Researcher: The target is the peptide methionine sulfoxide reductase MsrA from Salinisphaera.
Target sequence: MAVATFAMGCFWKPEMIFRRLGGVEDTAVGYAGGHVPNPTYAQVCAGDTGHAEVVQIRFDPERIAYTDLLDVFWQHHDPTTRDRQGWDIGRQYRSAIFTHDDTQLAEARASLDARQAELNKPVVTDIEPLEAFYRAEDYHQRYLEKTGTVCF
Starting antibody Fv, heavy then light, each chain numbered straight through from its first residue: VH: EVQLVESGGGLVQPGGSLRLSCAASGFDVGSAHMNWVRQAPGKGLEWVSYIRAFSDYTYYADSVKGRFTISRDNAKNSLYLQMNSLRAEDTAVYYCARETHVYSGLNIYFPLYYWGQGTLVTVSS VL: DIVMTQSPLSLPVTPGEPASISCRSSQSLLDSEGDNLLDWYLQKPGQSPQLLIYLASNRVSGVPDRFSGSGSGTDFTLKISRVEAEDVGVYYCMQSLDLYTFGQGTRLEIK

Predicted structure:
Amino acid sequence: MAVATFAMGCFWKPEMIFRRLGGVEDTAVGYAGGHVPNPTYAQVCAGDTGHAEVVQIRFDPERIAYTDLLDVFWQHHDPTTRDRQGWDIGRQYRSAIFTHDDTQLAEARASLDARQAELNKPVVTDIEPLEAFYRAEDYHQRYLEKTGTVCF
Amino acid sequence: EVQLVESGGGLVQPGGSLRLSCAASGFDVGSAHMNWVRQAPGKGLEWVSYIRAFSDYTYYADSVKGRFTISRDNAKNSLYLQMNSLRAEDTAVYYCARETHVYSGLNIYFPLYYWGQGTLVTVSS
Amino acid sequence: DIVMTQSPLSLPVTPGEPASISCRSSQSLLDSEGDNLLDWYLQKPGQSPQLLIYLASNRVSGVPDRFSGSGSGTDFTLKISRVEAEDVGVYYCMQSLDLYTFGQGTRLEIK
């Protein structure tokens, strides 16, 4: 089993997208990349924590490659809008890849170069090693799956 | 079944204030993105305001920014629009509205699907 | 800000005849995934708006197949192949790429 961690705006939609892929065993949504330990959703939304909203993905690398997950990451958000995703403005909605090892770092960097070649605007995605992942509150986990009918 | 019922409309003088309510049932208002949309008599639809699920962010049309405040009360399962410094051009039927989700391939989109019946606000001297 | 322009604003139609409503946006409504963020609504007399078409061309469940949406980018069309009395009302396009903006509306009436 391997783990990937991505920031691509509000974490509800990304979690549902990745859970529908074959080879993904589990997901969790949370916070990463900031300086405040054990943050609440309210603290992250206030904008002082430095955290991004992230989806963390547990996957079987024999069934789905990290590079396949990167393809889904790049396809399902706008990586050219600094500290925002669509309507959602703030550092918590930034595009970022939090890598778990040097192989992921190399593959993420190569994938950014490939994505940039397809786009007329600068890709602003941060690529950095994961330091800590803080699981978000239970009501956020698998939110779109649990409610069945939701906004966004 | 999802239902939205607006109330609190009425006659108010220019410069006055009014608070609209939207009672929600069939879902938790605190866990959904919620909207106000208005329609001046004989005119088209105008989006007014949006509040993100869990009351984190609010967005406003330029025409109401600084005068209107969207909020919710999860214990009462209700959405509110506080309208201050009212003007004649704010005269409208006010709807509360909520999105549903739809799929396109792996992607998910959120069209406005659920609407209340509206409440009339008249701003007149 | 995205401006939505509908034409015609008034559309008298003989029952059984086709109708066509145009919607133009000031900028492309294609998102990064290739979907058009353009929806169509009908507001029947005395009623709240109801969603007819989402993502330019997809009918909501229960909407008759005489309604169809088409177009991409900046130019969109709603067509009714054979207008019926129940189709009377005001039709709005709406963009959802950057907040919400409605067109001015097209009032469909029976001659």
């Amino acid at each position: 089993m391997a783990v990937a961690t991505f920031a691509m705006g509000c974490f509800w939609k990304p979690e549902m997208i990745f859970r529908r892929l074959g080879g993904v065993e589990d997901t969790a949504v949370g916070y990463a990349g900031g300086h405040v330990p054990n943050p609440t959703y309210a603290q992250v939304c206030a904008g002082d924590t430095g955290h991004a909203e992230v989806v963390q993905i547990r996957f079987d690398p024999e069934r789905i490659a990290y590079t396949d997950l990167l393809d889904v990451f790049w396809q399902h958000h706008d990586p050219t809008t600094r500290d925002r995703q669509g309507w959602d403005i703030g550092r918590q909605y930034r595009s970022a890849i939090f890598t778990h090892d040097d192989t992921q770092l190399a593959e993420a960097r190569a994938s950014l170069d490939a994505r940039q070649a397809e786009l007329n605007k600068p890709v602003v995605t941060d690529i950095e090693p994961l330091e800590a992942f803080y699981r978000a509150e239970d009501y956020h986990q698998r939110y779109l799956e649990k409610t069945g009918t939701v906004c966004f | 079944e999802v239902q939205l019922v607006e109330s609190g409309g009425g006659l108010v003088q220019p410069g006055g204030s009014l608070r609209l309510s939207c009672a929600a049932s069939g879902f938790d208002v605190g866990s959904a993105h919620m909207n106000w949309v208005r329609q001046a008599p004989g005119k088209g639809l105008e989006w007014v305001s949006y509040i993100r699920a869990f009351s984190d962010y609010t967005y406003y049309a330029d025409s109401v920014k600084g005068r209107f405040t969207i909020s919710r009360d999860n214990a009462k399962n209700s959405l509110y629009l506080q309208m201050n410094s009212l003007r004649a051009e704010d005269t409208a039927v006010y709807y509360c509205a909520r999105e549903t989700h739809v799929y396109s391939g792996l992607n998910i989109y959120f069209p406005l699907y659920y609407w209340g019946q509206g409440t009339l606000v008249t701003v007149s001297s | 800000d995205i401006v939505m322009t509908q034409s015609p604003l008034s559309l008298p139609v003989t029952p059984g005849e086709p109708a066509s409503i145009s919607c133009r946006s000031s900028q492309s409504l294609l998102d990064s995934e290739g979907d058009n963020l353009l929806d169509w609504y009908l507001q029947k007399p005395g009623q709240s708006p109801q969603l007819l078409i989402y993502l330019a061309s997809n009918r909501v469940s229960g909407v008759p197949d005489r309604f169809s949406g088409s177009g991409s980018g900046t130019d969109f069309t709603l067509k009714i192949s054979r207008v019926e009395a129940e189709d009377v009302g005001v039709y709005y396009c709406m963009q959802s790429l950057d907040l919400y903006t409605f067109g001015q509306g097209t009032r469909l009436e029976i001659k």

Modeller: Everything said here about structure or binding is estimated by computation from predicted interfaces; none of it has been measured.

Researcher: Does heavy Thr100 to Val make this binder stickier to the target?

Modeller: No, it is predicted to be less sticky, so the parent sequence stays. Thr100 sits in CDR-H3 and only grazes the target's Val150. The mutant's interface isn't predicted confidently enough to read new contacts. Valine is close to threonine in size but lacks its hydroxyl, and such a slight starting contact doesn't explain the loss.

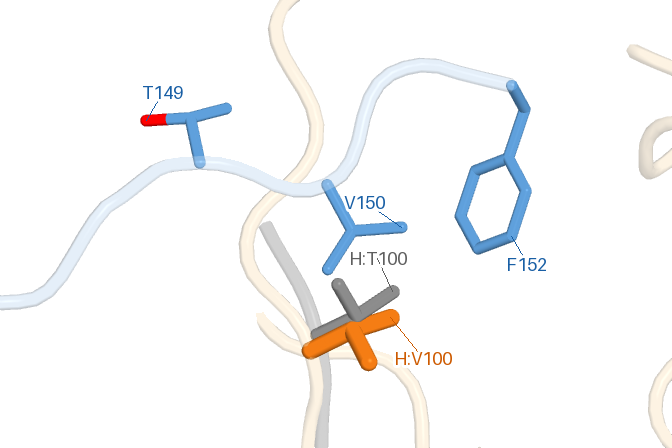
Heavy Thr100 to Val, old side chain gray and new one orange, with the target's Thr149, Val150 and Phe152 in blue. Throughout, dashed lines are the polar contacts of just the one model drawn; some don't hold up in repeat predictions, and the text doesn't count them.

Researcher: What does the triple edit of heavy His101 to Gly, light Leu99 to Val and light Tyr100 to Asn do to the strength of the complex?

Modeller: It weakens it greatly, by prediction, and the parent sequence is kept. In the parent sequence, His101 in CDR-H3 hydrogen-bonds to the backbone of the target's Gly148 and packs against Gly148 and Thr149. Light Leu99 and Tyr100, both in CDR-L3, pack on the target's Trp87. The mutant's own contacts can't be read reliably. Glycine has no side chain to replace histidine's contacts, which probably hurts, but the three edits can't be separated.

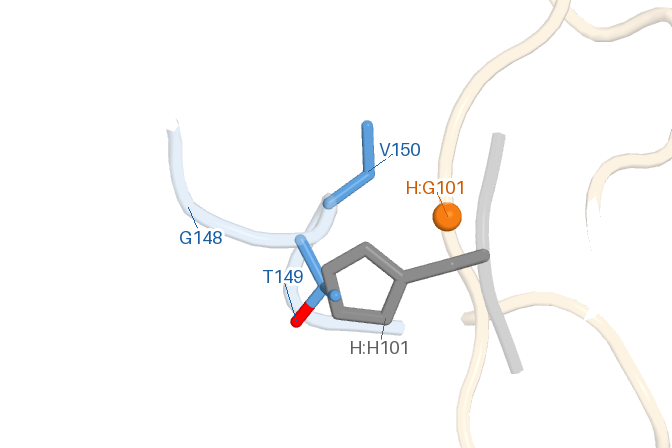
Heavy His101 to Gly, near the target's Gly148, Thr149 and Val150.

Researcher: Assuming the mutant with heavy His101 to Phe, light Glu33 to Asn and light Leu99 to Pro were built, would it beat the parent sequence at binding the target?

Modeller: Probably not; it is expected to fall far short, and nothing is carried forward. His101 has the Gly148 and Thr149 contacts already described. Light Glu33, in CDR-L1, hydrogen-bonds to the target's His76 and packs on Gln75 and His76, while light Leu99 lies on Trp87. The new interface is too uncertain to describe. Phenylalanine's side chain can't hydrogen-bond as histidine's does, a likely part of the cost, though the blame may be shared.

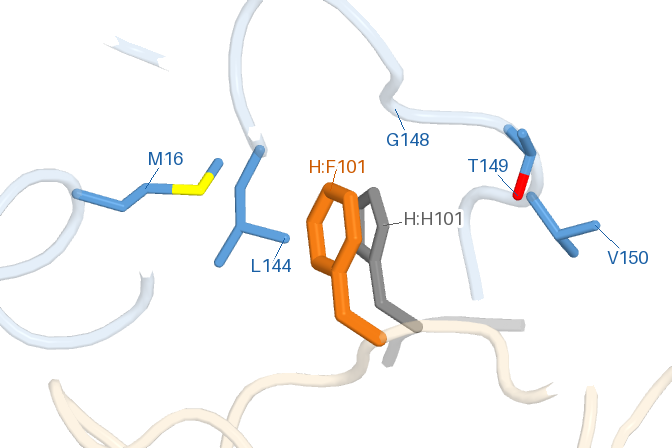
Heavy His101 to Phe, with the target's Met16, Leu144, Gly148, Thr149 and Val150.

Researcher: Is the mutant with heavy Arg52 to Val and heavy Tyr57 to Arg worth synthesizing if my goal is tighter binding?

Modeller: No, it probably binds worse, so the parent sequence holds. Both residues belong to CDR-H2. Arg52 forms a salt bridge with the target's Asp88 and packs on Tyr93; Tyr57 hydrogen-bonds to the backbone of Ile89 and also packs on Tyr93. There is no dependable picture of the replacements. Uncharged valine can't pair with Asp88, a plausible reason for the drop, but the edit at 57 may contribute too.

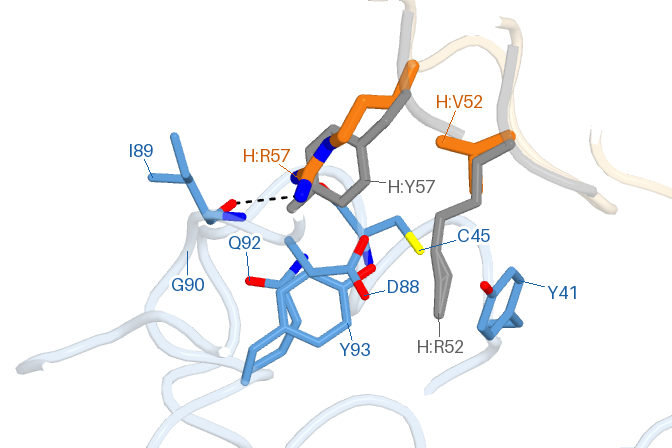
Heavy Arg52 to Val and Tyr57 to Arg, around the target's Asp88, Ile89 and Tyr93.

Researcher: Quick question: does heavy Ile108 to Glu make the binder bind the target better?

Modeller: No, it is predicted to bind far worse, and the parent sequence is unchanged. Ile108, in CDR-H3, packs on the target's Lys13 and Met16. The prediction is too unsure to show where the glutamate goes. Its charge could in principle suit Lys13, yet the mutant loses badly, perhaps because a charged group is a poor match for greasy Met16. This edit stands alone, so the loss belongs to it.

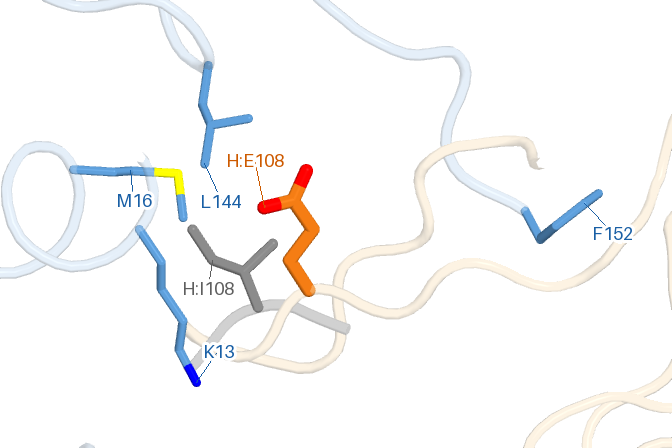
Heavy Ile108 to Glu, with the target's Lys13, Met16, Leu144 and Phe152.

Researcher: Is binding lost with heavy Tyr109 to His?

Modeller: No, it's gained, and by a large predicted margin, so His109 enters the parent sequence. Neither the tyrosine nor the histidine at this CDR-H3 position has a steady contact with the target. The changes appear nearby: His101 adds a side-chain hydrogen bond to the backbone of Leu144 and a backbone hydrogen bond to Thr149, and Ile108 adds packing on Ile17. Tyr103 gives up its packing on Met16. The edit may help the loop indirectly, but the contacts don't show how.

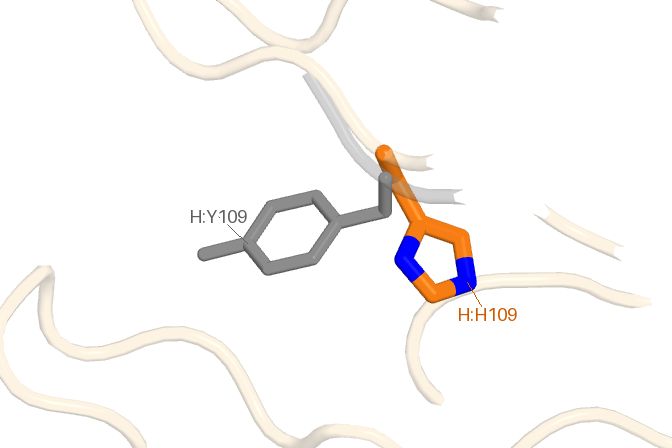
Heavy Tyr109 to His, with no target residue close enough to be drawn.

Researcher: Does combining heavy Gly105 to Tyr, heavy Tyr113 to Asn and light Leu99 to Phe make this binder stickier to the target?

Modeller: No, much less sticky by prediction; the parent sequence with His109 remains. In CDR-H3, Gly105 makes a backbone hydrogen bond to the target's Arg20, and Tyr113 packs on Val150 and Phe152. Light Leu99 still packs on Trp87. The mutant's contacts are not resolved with confidence. Asparagine is smaller and more polar than tyrosine, so it probably suits Val150 and Phe152 less well, but no single edit can be blamed.

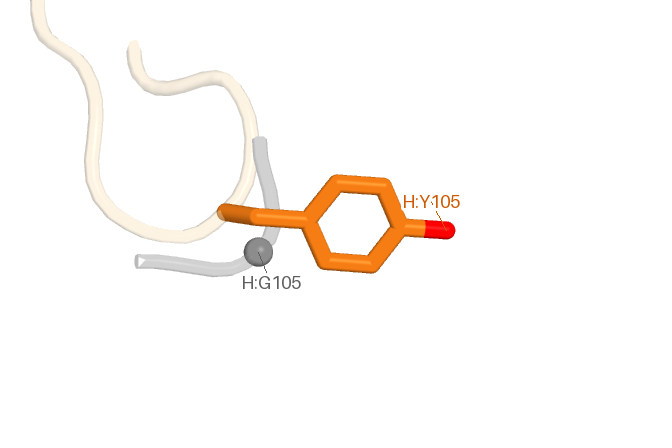
Heavy Gly105 to Tyr, with no target residue close enough to be drawn.

Researcher: What do heavy Ser31 to Pro, heavy Val102 to Gly and heavy Leu106 to Ile together do to the strength of the complex?

Modeller: They weaken it greatly in the prediction, and none is kept. Here the contacts can be compared. Pro31, in CDR-H1, keeps the backbone hydrogen bond to the target's Tyr143 and adds packing there. In CDR-H3, Val102 packs on Phe152, but Gly102 makes only marginal contact; Ile106 keeps His76 and loses Leu21. Nearby, Asn107 trades its hydrogen bond to Lys13 for one to His76, and Ile108 loses Ile17. Glycine's missing side chain is a likely factor, not a proven one.

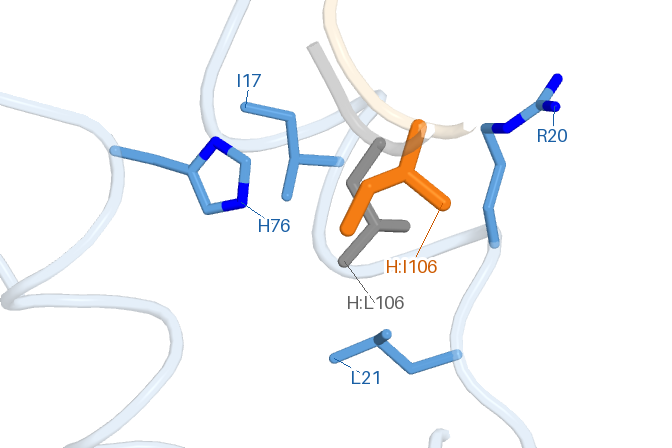
Heavy Leu106 to Ile, near the target's Ile17, Arg20, Leu21 and His76.

Researcher: Assuming the mutant with heavy Ala53 to Leu and light Ser61 to Trp were built, would it beat the parent sequence at binding the target?

Modeller: Probably not; the prediction puts it far behind, and the parent sequence stands. Ala53, in CDR-H2, packs on the target's Trp12, and light Ser61, in CDR-L2, packs on Phe152. The model can't place the new side chains convincingly. Both are much larger than the ones they replace, so crowding is a reasonable suspicion, but which edit matters more is unknown.

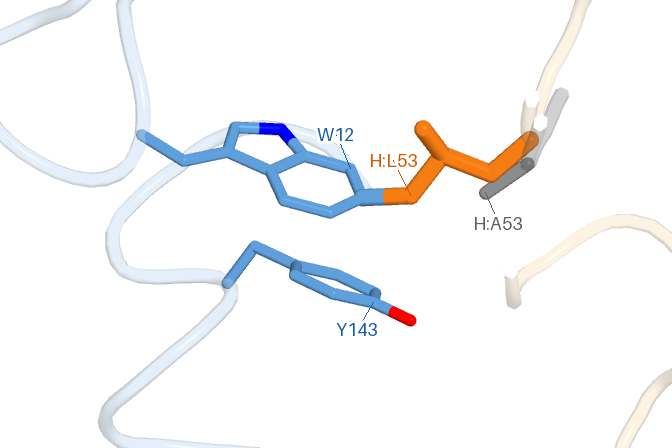
Heavy Ala53 to Leu, beside the target's Trp12 and Tyr143.

Researcher: Is the mutant with heavy Ser104 to Leu and light Ser32 to Ala worth synthesizing if my goal is tighter binding?

Modeller: Yes, likely worth it: predicted binding improves, and both edits join the parent sequence. Position 104, in CDR-H3, has no steady target contact before or after. Light Ser32, in CDR-L1, hydrogen-bonds to the backbone of the target's His77 and Asp78; Ala32 loses those bonds but still packs on Asp78. Elsewhere in CDR-H3, Leu106 gains Ile17, Asn107 packs on His76 and Pro111 packs on Phe152. That added packing may offset the lost bonds, though the pair can't be split.

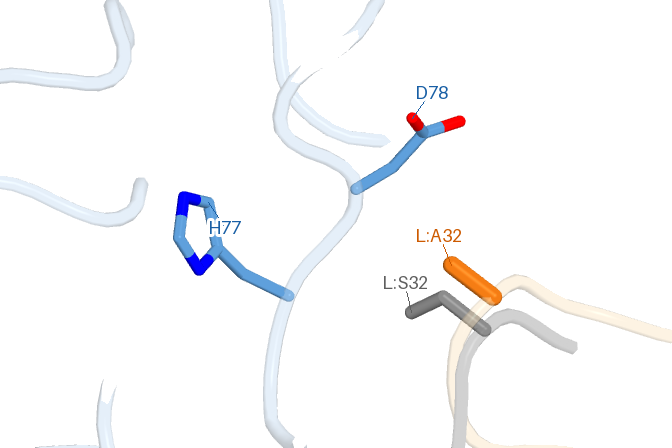
Light Ser32 to Ala, with the target's His77 and Asp78.

Researcher: Quick question: does light Tyr54 to Arg make the binder bind the target better?

Modeller: No, it is expected to bind far worse, and the parent sequence is untouched. Tyr54 is a framework residue that nevertheless packs on the target's Phe152. Where the arginine settles is unclear. Swapping an aromatic ring for a positive charge probably suits Phe152 poorly, and as a single edit it carries the whole loss.

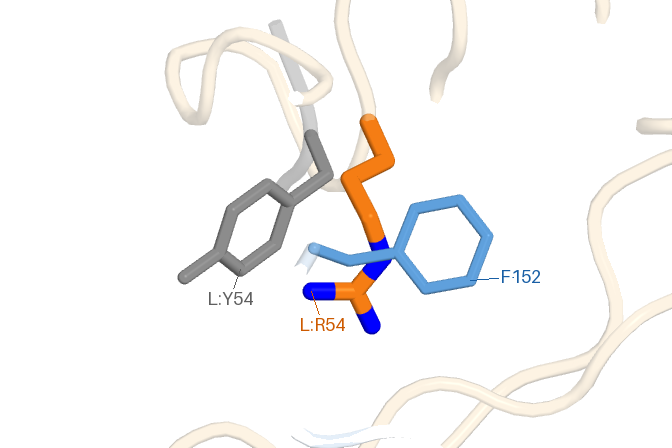
Light Tyr54 to Arg, facing the target's Phe152.

Researcher: Is binding lost with heavy Tyr50 to Phe, Phe54 to Tyr and Tyr57 to Ile, all made together?

Modeller: No, it's gained in the prediction, and all three edits are carried forward. They sit in CDR-H2. Phe50 keeps its packing on the target's Trp87, and Tyr54 keeps all of Phe54's partners: Trp12, Tyr41, Tyr139, His140 and Tyr143. Tyr57 no longer has a steady contact in this parent sequence, whereas Ile57 packs on Cys45. Light Ser96 also gains a backbone hydrogen bond to Trp87. Against that, Leu106 loses Ile17 and His76, and Asn107 loses its packing on His76. Greasy isoleucine beside Cys45 may help, but the credit is shared.

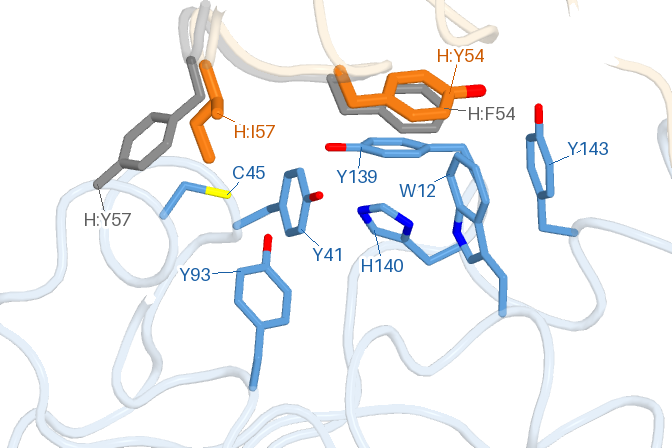
Heavy Phe54 to Tyr and Tyr57 to Ile, among the target's Trp12, Tyr41, Cys45, Tyr139, His140 and Tyr143.

Researcher: Does light Tyr100 to Leu make this binder stickier to the target?

Modeller: No, less sticky by prediction, so Tyr100 stays. Both side chains pack on the target's Trp87, so the contact survives in name. Leucine has no aromatic ring to set against tryptophan, which may make it the weaker partner.

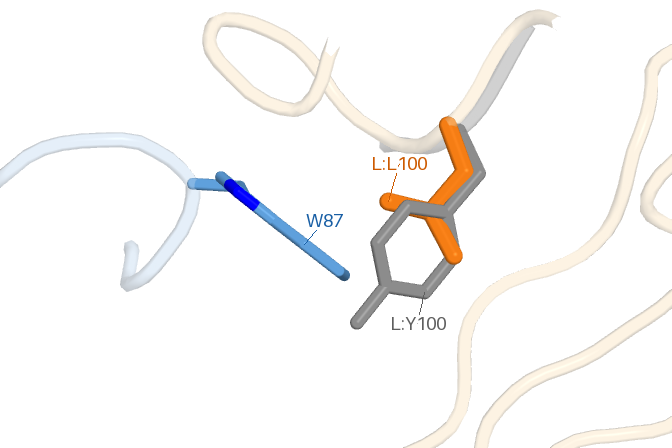
Light Tyr100 to Leu, against the target's Trp87.

Researcher: What do heavy Phe50 to Tyr and heavy His101 to Leu together do to the strength of the complex?

Modeller: They weaken it greatly, according to the model, and the parent sequence is retained. Tyr50 still packs on the target's Trp87. His101 has more to lose: side-chain hydrogen bonds to the backbone of Leu144 and Gly148, a backbone hydrogen bond to Thr149, and packing on all three. Leu101 makes only fleeting contacts there. Arg52 also loses a hydrogen bond to Tyr93, and Ile108 loses Leu144. Leucine's side chain can't hydrogen-bond, a likely cause, though the edits come as a pair.

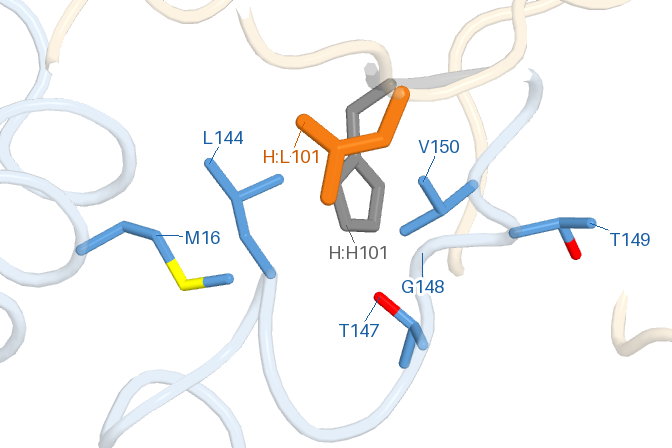
Heavy His101 to Leu, with the target's Leu144, Gly148, Thr149 and Val150.

Researcher: Which design leads overall?

Modeller: The mutant with Phe50, Tyr54 and Ile57 in the heavy chain, which also carries heavy His109, heavy Leu104 and light Ala32. It is predicted to bind far better than the starting design.
Final sequence, heavy then light: VH: EVQLVESGGGLVQPGGSLRLSCAASGFDVGSAHMNWVRQAPGKGLEWVSFIRAYSDITYYADSVKGRFTISRDNAKNSLYLQMNSLRAEDTAVYYCARETHVYLGLNIHFPLYYWGQGTLVTVSS VL: DIVMTQSPLSLPVTPGEPASISCRSSQSLLDAEGDNLLDWYLQKPGQSPQLLIYLASNRVSGVPDRFSGSGSGTDFTLKISRVEAEDVGVYYCMQSLDLYTFGQGTRLEIK

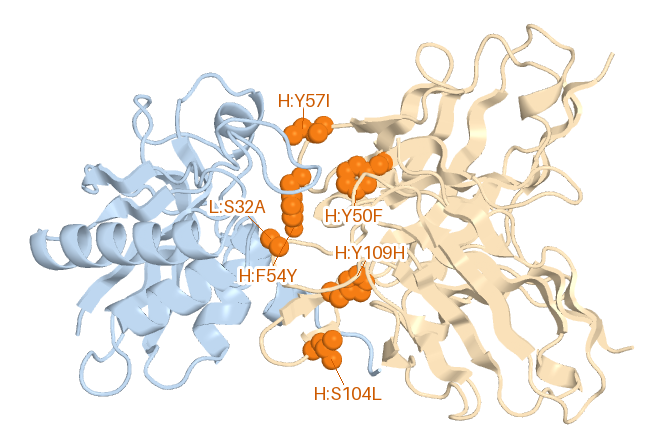
The whole final complex, target pale blue and binder pale orange, with side chains that differ from the start as orange spheres.

Researcher: So what does this target want from a binder?

Modeller: The predictions favor keeping histidine at heavy 101, where it can hydrogen-bond to the backbone of Leu144 and Gly148. Glycine, phenylalanine and leucine there all fall far short, though always alongside other edits. Heavy 108 wants a greasy side chain against Lys13, Met16, Ile17 and Leu144, and glutamate alone is costly.

For Trp87, light 100 favors an aromatic: leucine alone is worse. Light Leu99 is best left, since valine, proline and phenylalanine all appear in losing combinations. For Phe152, light 54 should stay aromatic and uncharged.

In CDR-H2, Arg52 suits Asp88, an aromatic at 54 suits the pocket around Trp12 and Tyr143, and isoleucine at 57 looks better than arginine, all with the doubt that comes from grouped edits. Bulk at heavy 53 and light 61 is a risk for the same uncertain reason. Finally, heavy 109 shows that a residue without steady target contact can still matter greatly.